The target is 2-phosphosulfolactate phosphatase from Actinomycetes.

Target sequence: MQQAGYQVRFGFGVEGLRACASDADIIIWVDALPTPTPTPMPTPTMIDDRFAHLVSAAPALATLISANLPTSRVAAQWVLDHQTNVNRRLAIAVIAASPVYAVDDFLAAGSVIDALSELGLDATSPEAAAAEAAYRGLKNAVAHVMSASVAGREIAPERARLRVDTDATVADVVVIRDVRS

Starting binder: HRRRFRRFADLDEDDDDDGDDSRENLKRLIRFFEALLKYLDKEPDSENSRNMKQLLREMIEIIRDLEDEQQ

This is the structural model for those sequences.
Amino acid sequence: MQQAGYQVRFGFGVEGLRACASDADIIIWVDALPTPTPTPMPTPTMIDDRFAHLVSAAPALATLISANLPTSRVAAQWVLDHQTNVNRRLAIAVIAASPVYAVDDFLAAGSVIDALSELGLDATSPEAAAAEAAYRGLKNAVAHVMSASVAGREIAPERARLRVDTDATVADVVVIRDVRS
Amino acid sequence: HRRRFRRFADLDEDDDDDGDDSRENLKRLIRFFEALLKYLDKEPDSENSRNMKQLLREMIEIIRDLEDEQQ
Repeated sequence: MQQAGYQVRFGFGVEGLRACASDADIIIWVDALPTPTPTPMPTPTMIDDRFAHLVSAAPALATLISANLPTSRVAAQWVLDHQTNVNRRLAIAVIAASPVYAVDDFLAAGSVIDALSELGLDATSPEAAAAEAAYRGLKNAVAHVMSASVAGREIAPERARLRVDTDATVADVVVIRDVRS
Repeated sequence: HRRRFRRFADLDEDDDDDGDDSRENLKRLIRFFEALLKYLDKEPDSENSRNMKQLLREMIEIIRDLEDEQQ
């Protein structure tokens, strides 16, 4: 397993989960933007189909949360609160959701990792440090970088102005699975 | 005994050049990514590491275009 000696790790998709998350306590699944889907009204058994591959591929003992660029700061705070509650150091894998929008998800993951580092969770792998560096070095140009991605499609123009949401709270964090309980 | 890779933010924490030198910051970011590419070349090959290297190369090209736009 890669990145095993680091507290904060980074990878892409299911291959990232396999590469660095097999012993992770928390997996943060990062999609830069919530993509609107033309879904029928969900039943309880149909909720969160977008996370099905994550749930099936993730280690059974890992807590799973979802983050995006607006919620990156509160996701990091949620993780710190979780670590405080369990009273031990947790291994954290930040996983970019989609290879198609890899630059977008990379920058959003970088925002999460930057927020983790600011809270003191800063034992980052080289891969995590790359995402953090991308966000810190480019945060004032995020809209331009997301629209210029070679691997991705342009996000709708109104989405190019997405930024960290200062009104968000940890109650807004999407918790897919919480294993501690 | 917990490992930590050198952070981009730590490489230039001397704020004597508090500068609004955004082109120089982009050059430092490119150099940081180039160092990471060399590091990853020494690591075992995997789908994740190949994706990471491909993304870093794409990021370097994007950053160079931004640098050119700033002249």

All structures and binding changes here are computed predictions of each variant's interface, not measurements.

## Mutant 1

R3I, A9W, L29H and L55W in the binder — predicted call: much worse. No reliable pose emerges. In the starting design, which remains the template, binder L29 rests on the target's A133, G137 and L138, and L55 on its F12, A102, V103 and F106. A polar histidine and a bulky tryptophan may fit these nonpolar patches poorly.

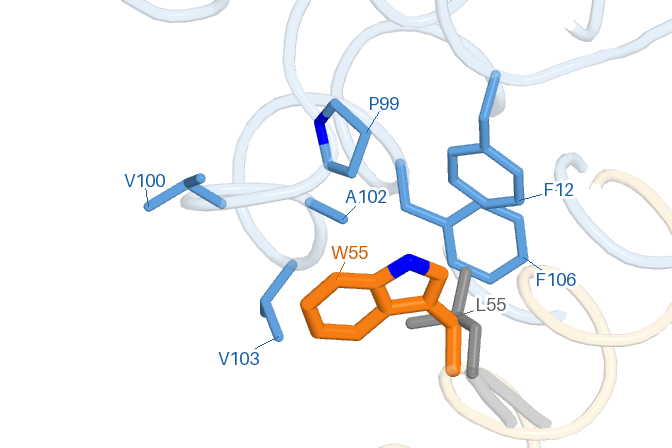
L55W near target F12, V103 and F106, with the old side chain gray, the new one orange and target residues blue. In every panel, a dashed line is a polar contact in that particular model; a bond that most other predictions lack is treated as absent in the text.

## Mutant 2

Under R4E, A9E, F32S and E58A, predicted affinity goes down. The binder shifts, losing R4's salt bridge to target D122, F32's packing on target A129 and A133, and E58's contact with target V103. The new E9 also lies near the target's E132, where like charges may repel.

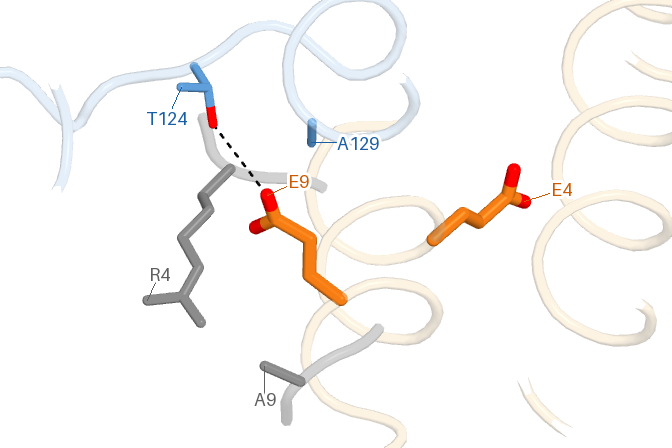
R4E and A9E near target T124 and A129, with the old binder overlaid on the new pose.

## Mutant 3

Predicted binding with R3M, E47T, L55N and L66F holds about level, and the template stays. Binder N55 still touches target F12 and F106, suggesting that this position tolerates a compact, neutral polar residue. F66 adds contact with target A141, perhaps offsetting the loss of R3's hold on target Y6.

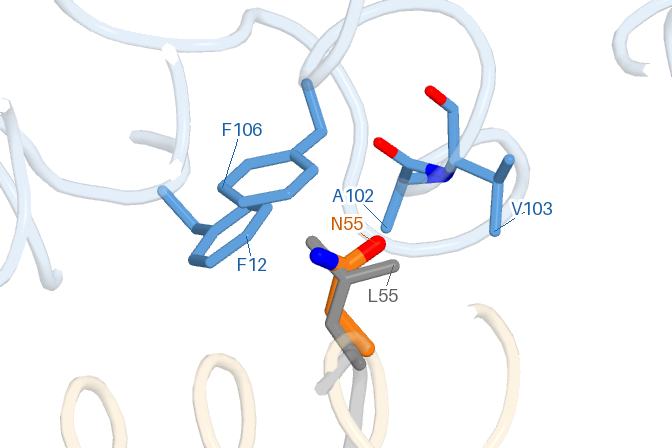
L55N among target F12, A102, V103 and F106.

## Mutant 4

Variant L29M, M52H, L55W and L66N, modelled against the target: a large loss in affinity. Its placement is uncertain. The template's M52 lies against target F10, F12, F106 and E127, a largely aromatic site that plausibly suits flexible methionine better than histidine. Tryptophan at binder position 55 is again a suspect.

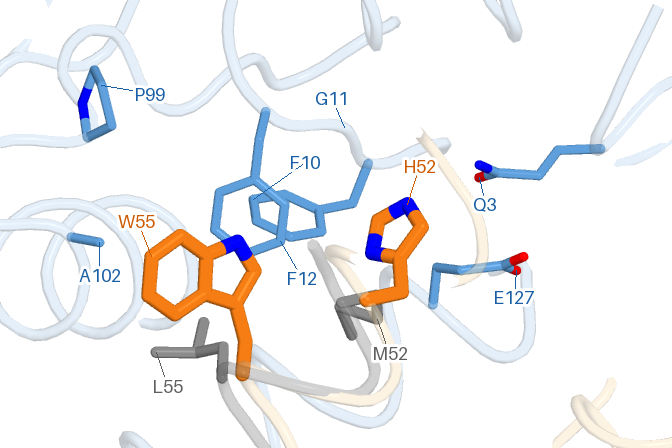
L55W and M52H near target F10, F12, A102 and E127.

## Mutant 5

R2N, R6Q, F8Y and Y39W — predicted call: better. This mutant becomes the template, although the contacts do not explain the gain. Binder N2 and W39 only graze the target, and Q6 and Y8 make no lasting contact. Elsewhere, L29 picks up target A134 and F32 picks up target A130, while R3 and R4 lose packing.

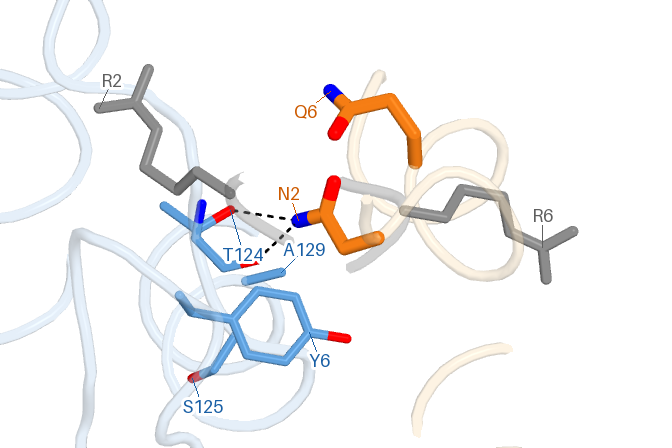
R2N and R6Q near target Y6, T124 and A129, with the old binder overlaid on the new pose.

## Mutant 6

Under L29I, E47K, N48A and M52S, predicted affinity goes down sharply. No dependable complex forms in the model. Alanine cannot make binder N48's hydrogen bond to the backbone of target F12, and serine is probably too short for M52's aromatic site. Any attraction between K47 and the target's E15 evidently fails to compensate.

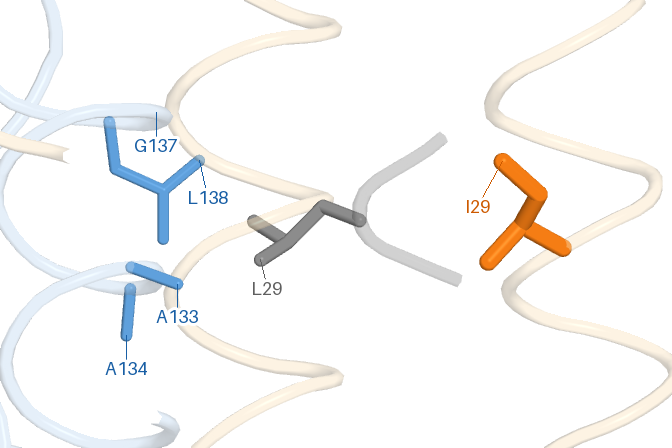
L29I overlaid on the earlier pose, near target A133, A134, G137 and L138.

## Mutant 7

Predicted binding with D12L, L40F, N48H and L55V improves, and all four mutations enter the template. Binder L12 packs on target R136, where aspartate had no stable contact, and F40 rests on target E127, which leucine only brushed. H48 trades the backbone hydrogen bond to target F12 for one to E127, while V55 stays on target F12, V103 and F106. Covering the nonpolar stems of charged side chains may help, but the credit cannot be divided.

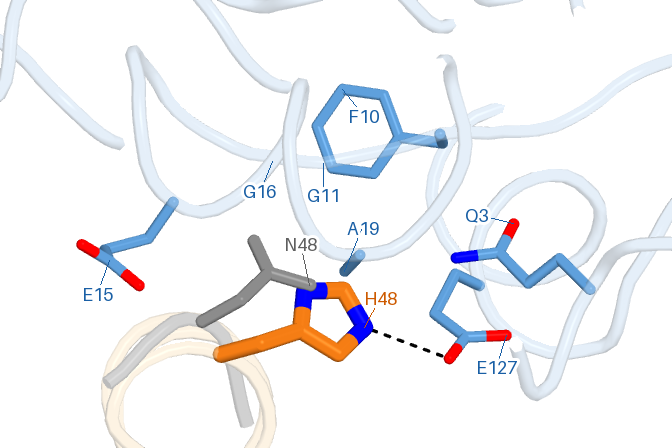
N48H near target E15, A19 and E127.

## Mutant 8

Variant E13L, F32H, E43H and M52R, modelled against the target: a steep loss in affinity. The pose is unresolved. Arginine in place of binder M52 would bring a charge against target F10 and F12, probably a cost even with E127 nearby. Histidine also makes a more polar cover than F32 for target A129 and A133.

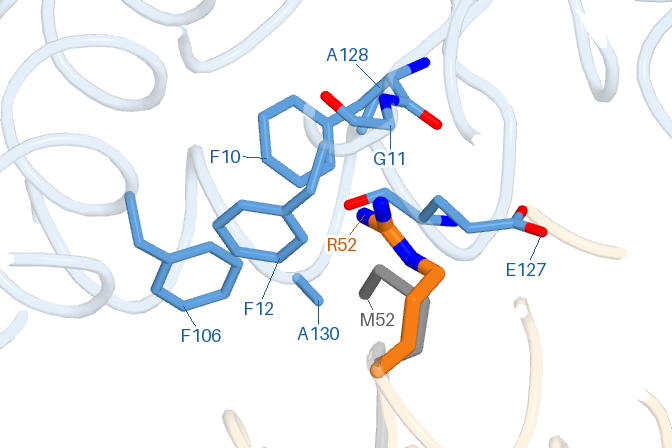
M52R overlaid on the earlier pose, near target F10, F12, F106 and E127.

## Mutant 9

D16E, E47H, H48Y and E58W — predicted call: much worse. Binder Y48 hydrogen-bonds to target Q3 and E127 but leaves A19, and the binder moves. H47 and W58 keep their predecessors' partners, target E15 and V103. The larger ring at position 48 may displace the binder, though the contacts give no clear cause.

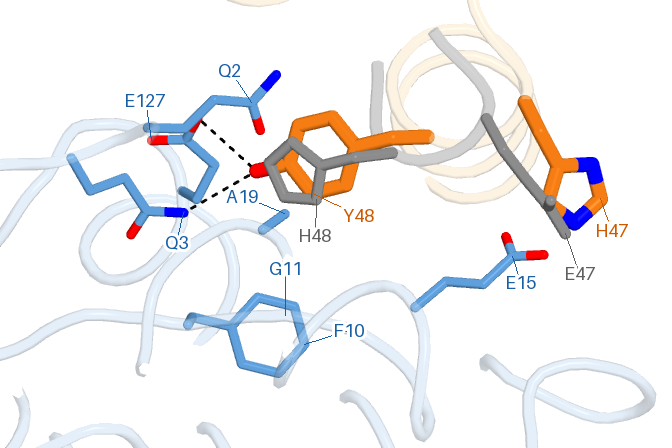
H48Y and E47H near target Q2, Q3, E15 and E127.

## Mutant 10

Under L29V, F40N, N51V and E58V, predicted affinity goes down steeply. Binder V29 keeps target A133 but no longer reaches G137, and N40 lets go of target E127. Closer packing of V51 on target F12 does not appear to repay these losses.

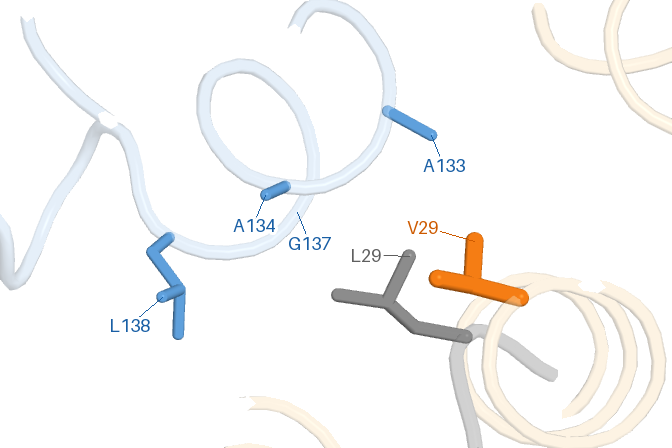
L29V near target A133, A134, G137 and L138.

## Mutant 11

Predicted binding with L12A, H48R, V55D and L66M worsens greatly. The model finds no convincing placement. Aspartate would put a charge where binder V55 meets target F12, V103 and F106, plausibly a harsher change than the neutral asparagine of mutant 3. The mutant also gives up L12, which covered target R136, and H48, which bonded to target E127.

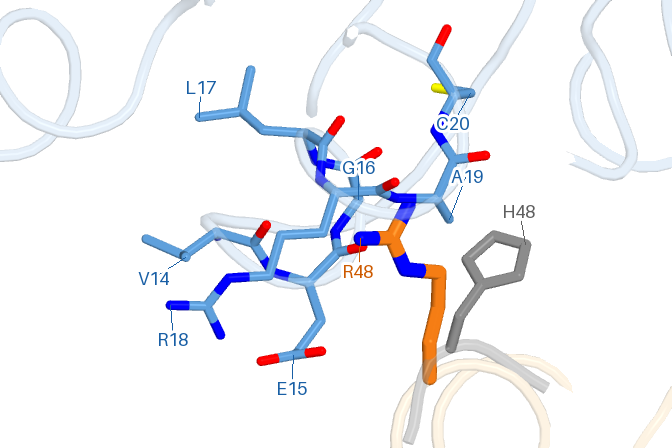
H48R overlaid on the earlier pose, near target E15, G16 and A19.

## Mutant 12

Variant L29T, E47H, N51V and I63Y, modelled against the target: a loss in affinity. Binder I63 packed on target L138, whereas Y63 hydrogen-bonds to the backbone of A133, A134 and L138. The pose shifts, T29 misses target G137, and L36 and I62 leave target A130 and V103. The new bonds seem a poor exchange for that packing.

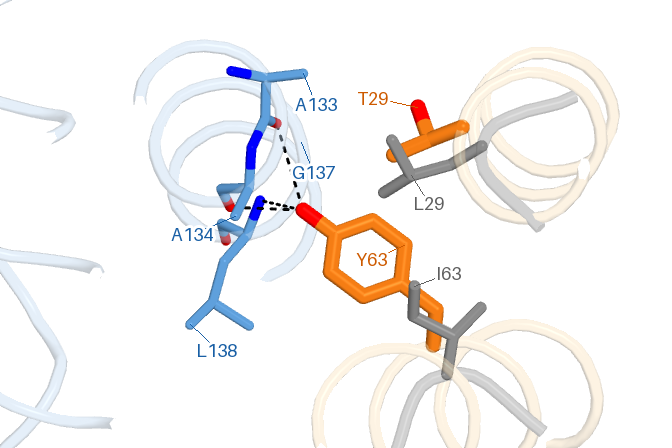
I63Y and L29T near target A133, A134, G137 and L138.

## Mutant 13

H1L, L29I, F32M and M52Y — predicted call: much worse. Binder Y52 occupies the aromatic site and hydrogen-bonds to the backbone of target E127, but the binder shifts and H48 loses E127 altogether. M32 and F33 also give up target A129 and A130, respectively. The rigid tyrosine may fit only at its neighbors' expense.

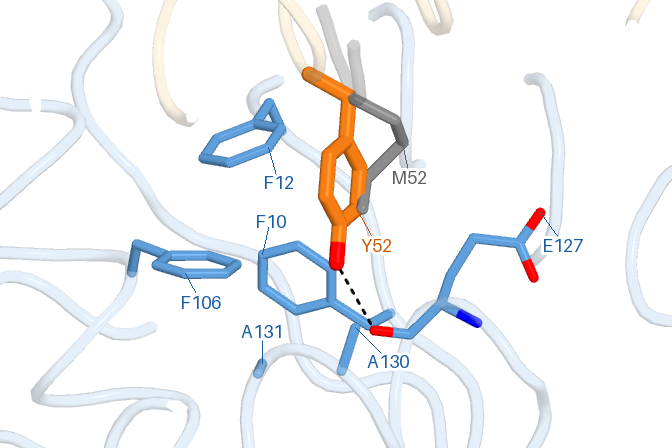
M52Y among target F10, F12, F106 and E127.

## Mutant 14

Under R3Y, M52T, I62G and E69S, predicted affinity goes down heavily. The pose cannot be trusted. Threonine probably underfills binder M52's site. Glycine removes the side chain with which I62 covered target V103 and V145, and may also loosen the binder's third helix.

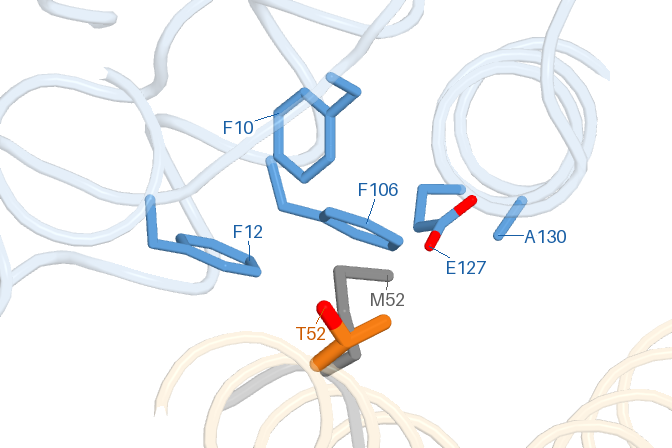
M52T near target F10, F12, F106 and E127.

## Mutant 15

Predicted binding with L29I, W39F, E43Q and I62F worsens. Binder F62 reaches target L138 and H144 but leaves V103, and I29 leaves target A133. F39 loses target P126, and Q43 drops the hydrogen bond to target Q2. Even chemically conservative swaps appear to disturb the fit.

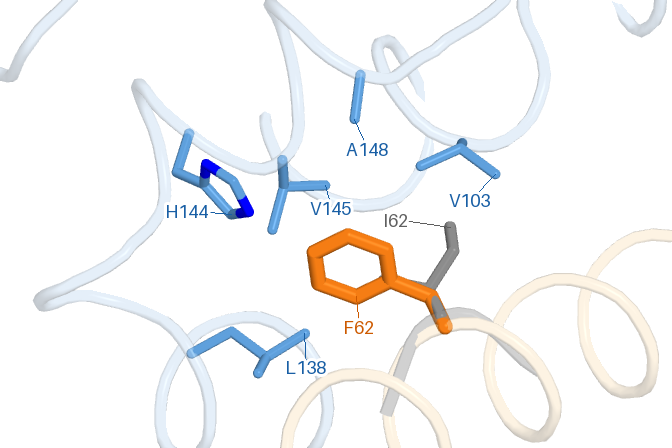
I62F near target V103, L138, H144 and V145.

## Mutant 16

Variant E43T, H48K, M59L and L66Q, modelled against the target: a large loss in affinity. Binder L59 preserves methionine's contacts with target V103 and F106. K48, despite its complementary charge, leaves target E127 for Q2, and T43 loses its bond to Q2. These changes may underlie the accompanying shift in pose.

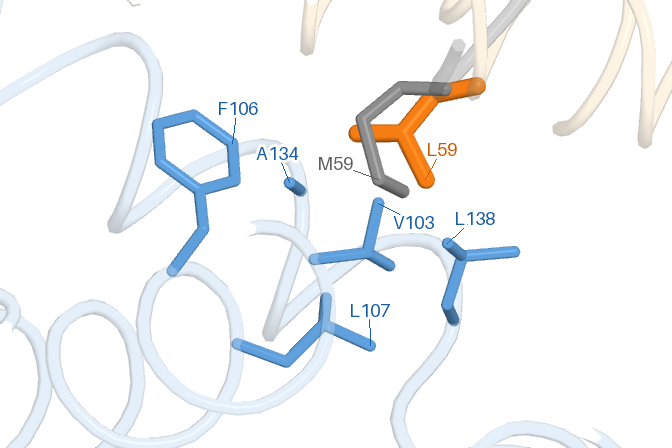
M59L near target V103, F106 and L107.

## Mutant 17

L12G, D15E, L26F and V55W — predicted call: much worse. Binder G12 no longer covers target R136, and W55 touches target F12 and F106 but not V103. The other mutations change little at the interface. Every mutant with tryptophan at position 55 fares badly, which suggests limited room, though none tests it alone.

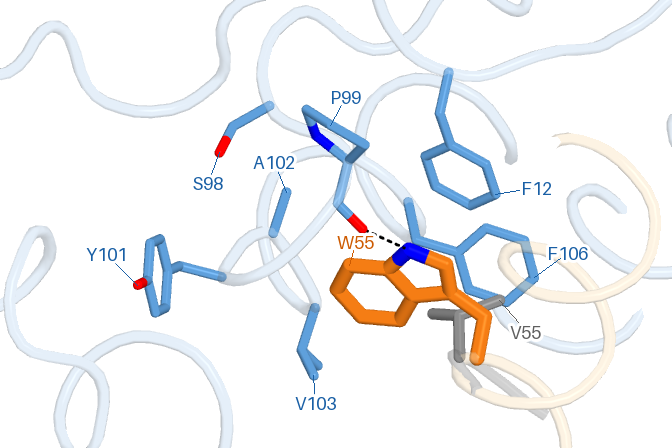
V55W near target F12, A102, V103 and F106.

## Mutant 18

Under E47A, S49N, M59S and I62F, predicted affinity goes down. Binder S59 only skims target V103 and F106, while F62 swaps target V103 and V145 for L138. The pose moves and E58 also leaves V103, so the loss may reflect that valine being uncovered.

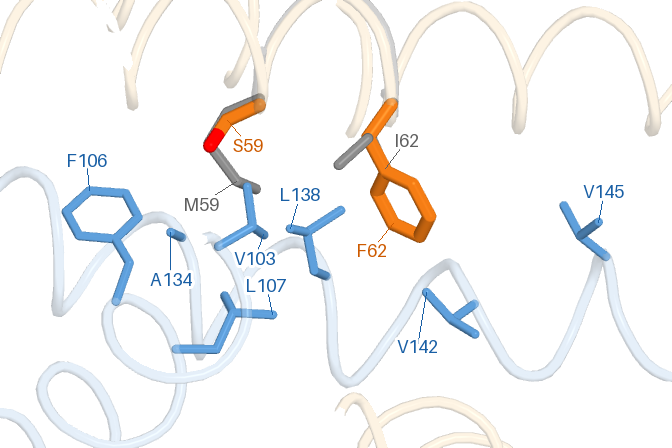
M59S and I62F near target V103, F106, L138 and V145.

## What the predictions favor

The best design is mutant 7, with a confidently modelled interface and better predicted binding than the start. It carries R2N, R6Q, F8Y, D12L, Y39W, L40F, N48H and L55V.

Final binder: HNRRFQRYADLLEDDDDDGDDSRENLKRLIRFFEALLKWFDKEPDSEHSRNMKQVLREMIEIIRDLEDEQQ

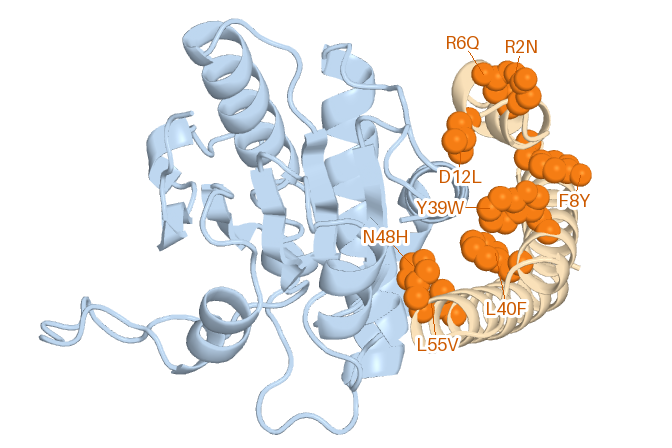
The final complex, with the target pale blue, the binder pale orange and side chains that differ from the start as orange spheres.

Because mutations always come in groups, each positional preference is an inference. The predictions favor closely fitted nonpolar side chains on two binder helices. On the second helix, L29, F32, F33 and L36 cover the target's small A130, A129, A133, A134 and G137. On the third, flexible M52 meets target F10 and F12, compact V55 and M59 cover target V103 and F106, and the isoleucines at 62 and 63 meet target V145 and L138. Every mutant replacing L29, F32, M52, M59 or I62 is predicted to bind less well.

At the edges, the favored binder has leucine at 12 against target R136, aromatic rings at 39 and 40 against target P126 and E127, and hydrogen bonds from E43 to target Q2 and from H48 to target E127.

The predictions disfavor tryptophan or aspartate at binder position 55, short, charged or aromatic residues at 52, and lysine, arginine or tyrosine at 48. They also argue against new hydrogen bonds or charge pairs that come at the cost of existing packing.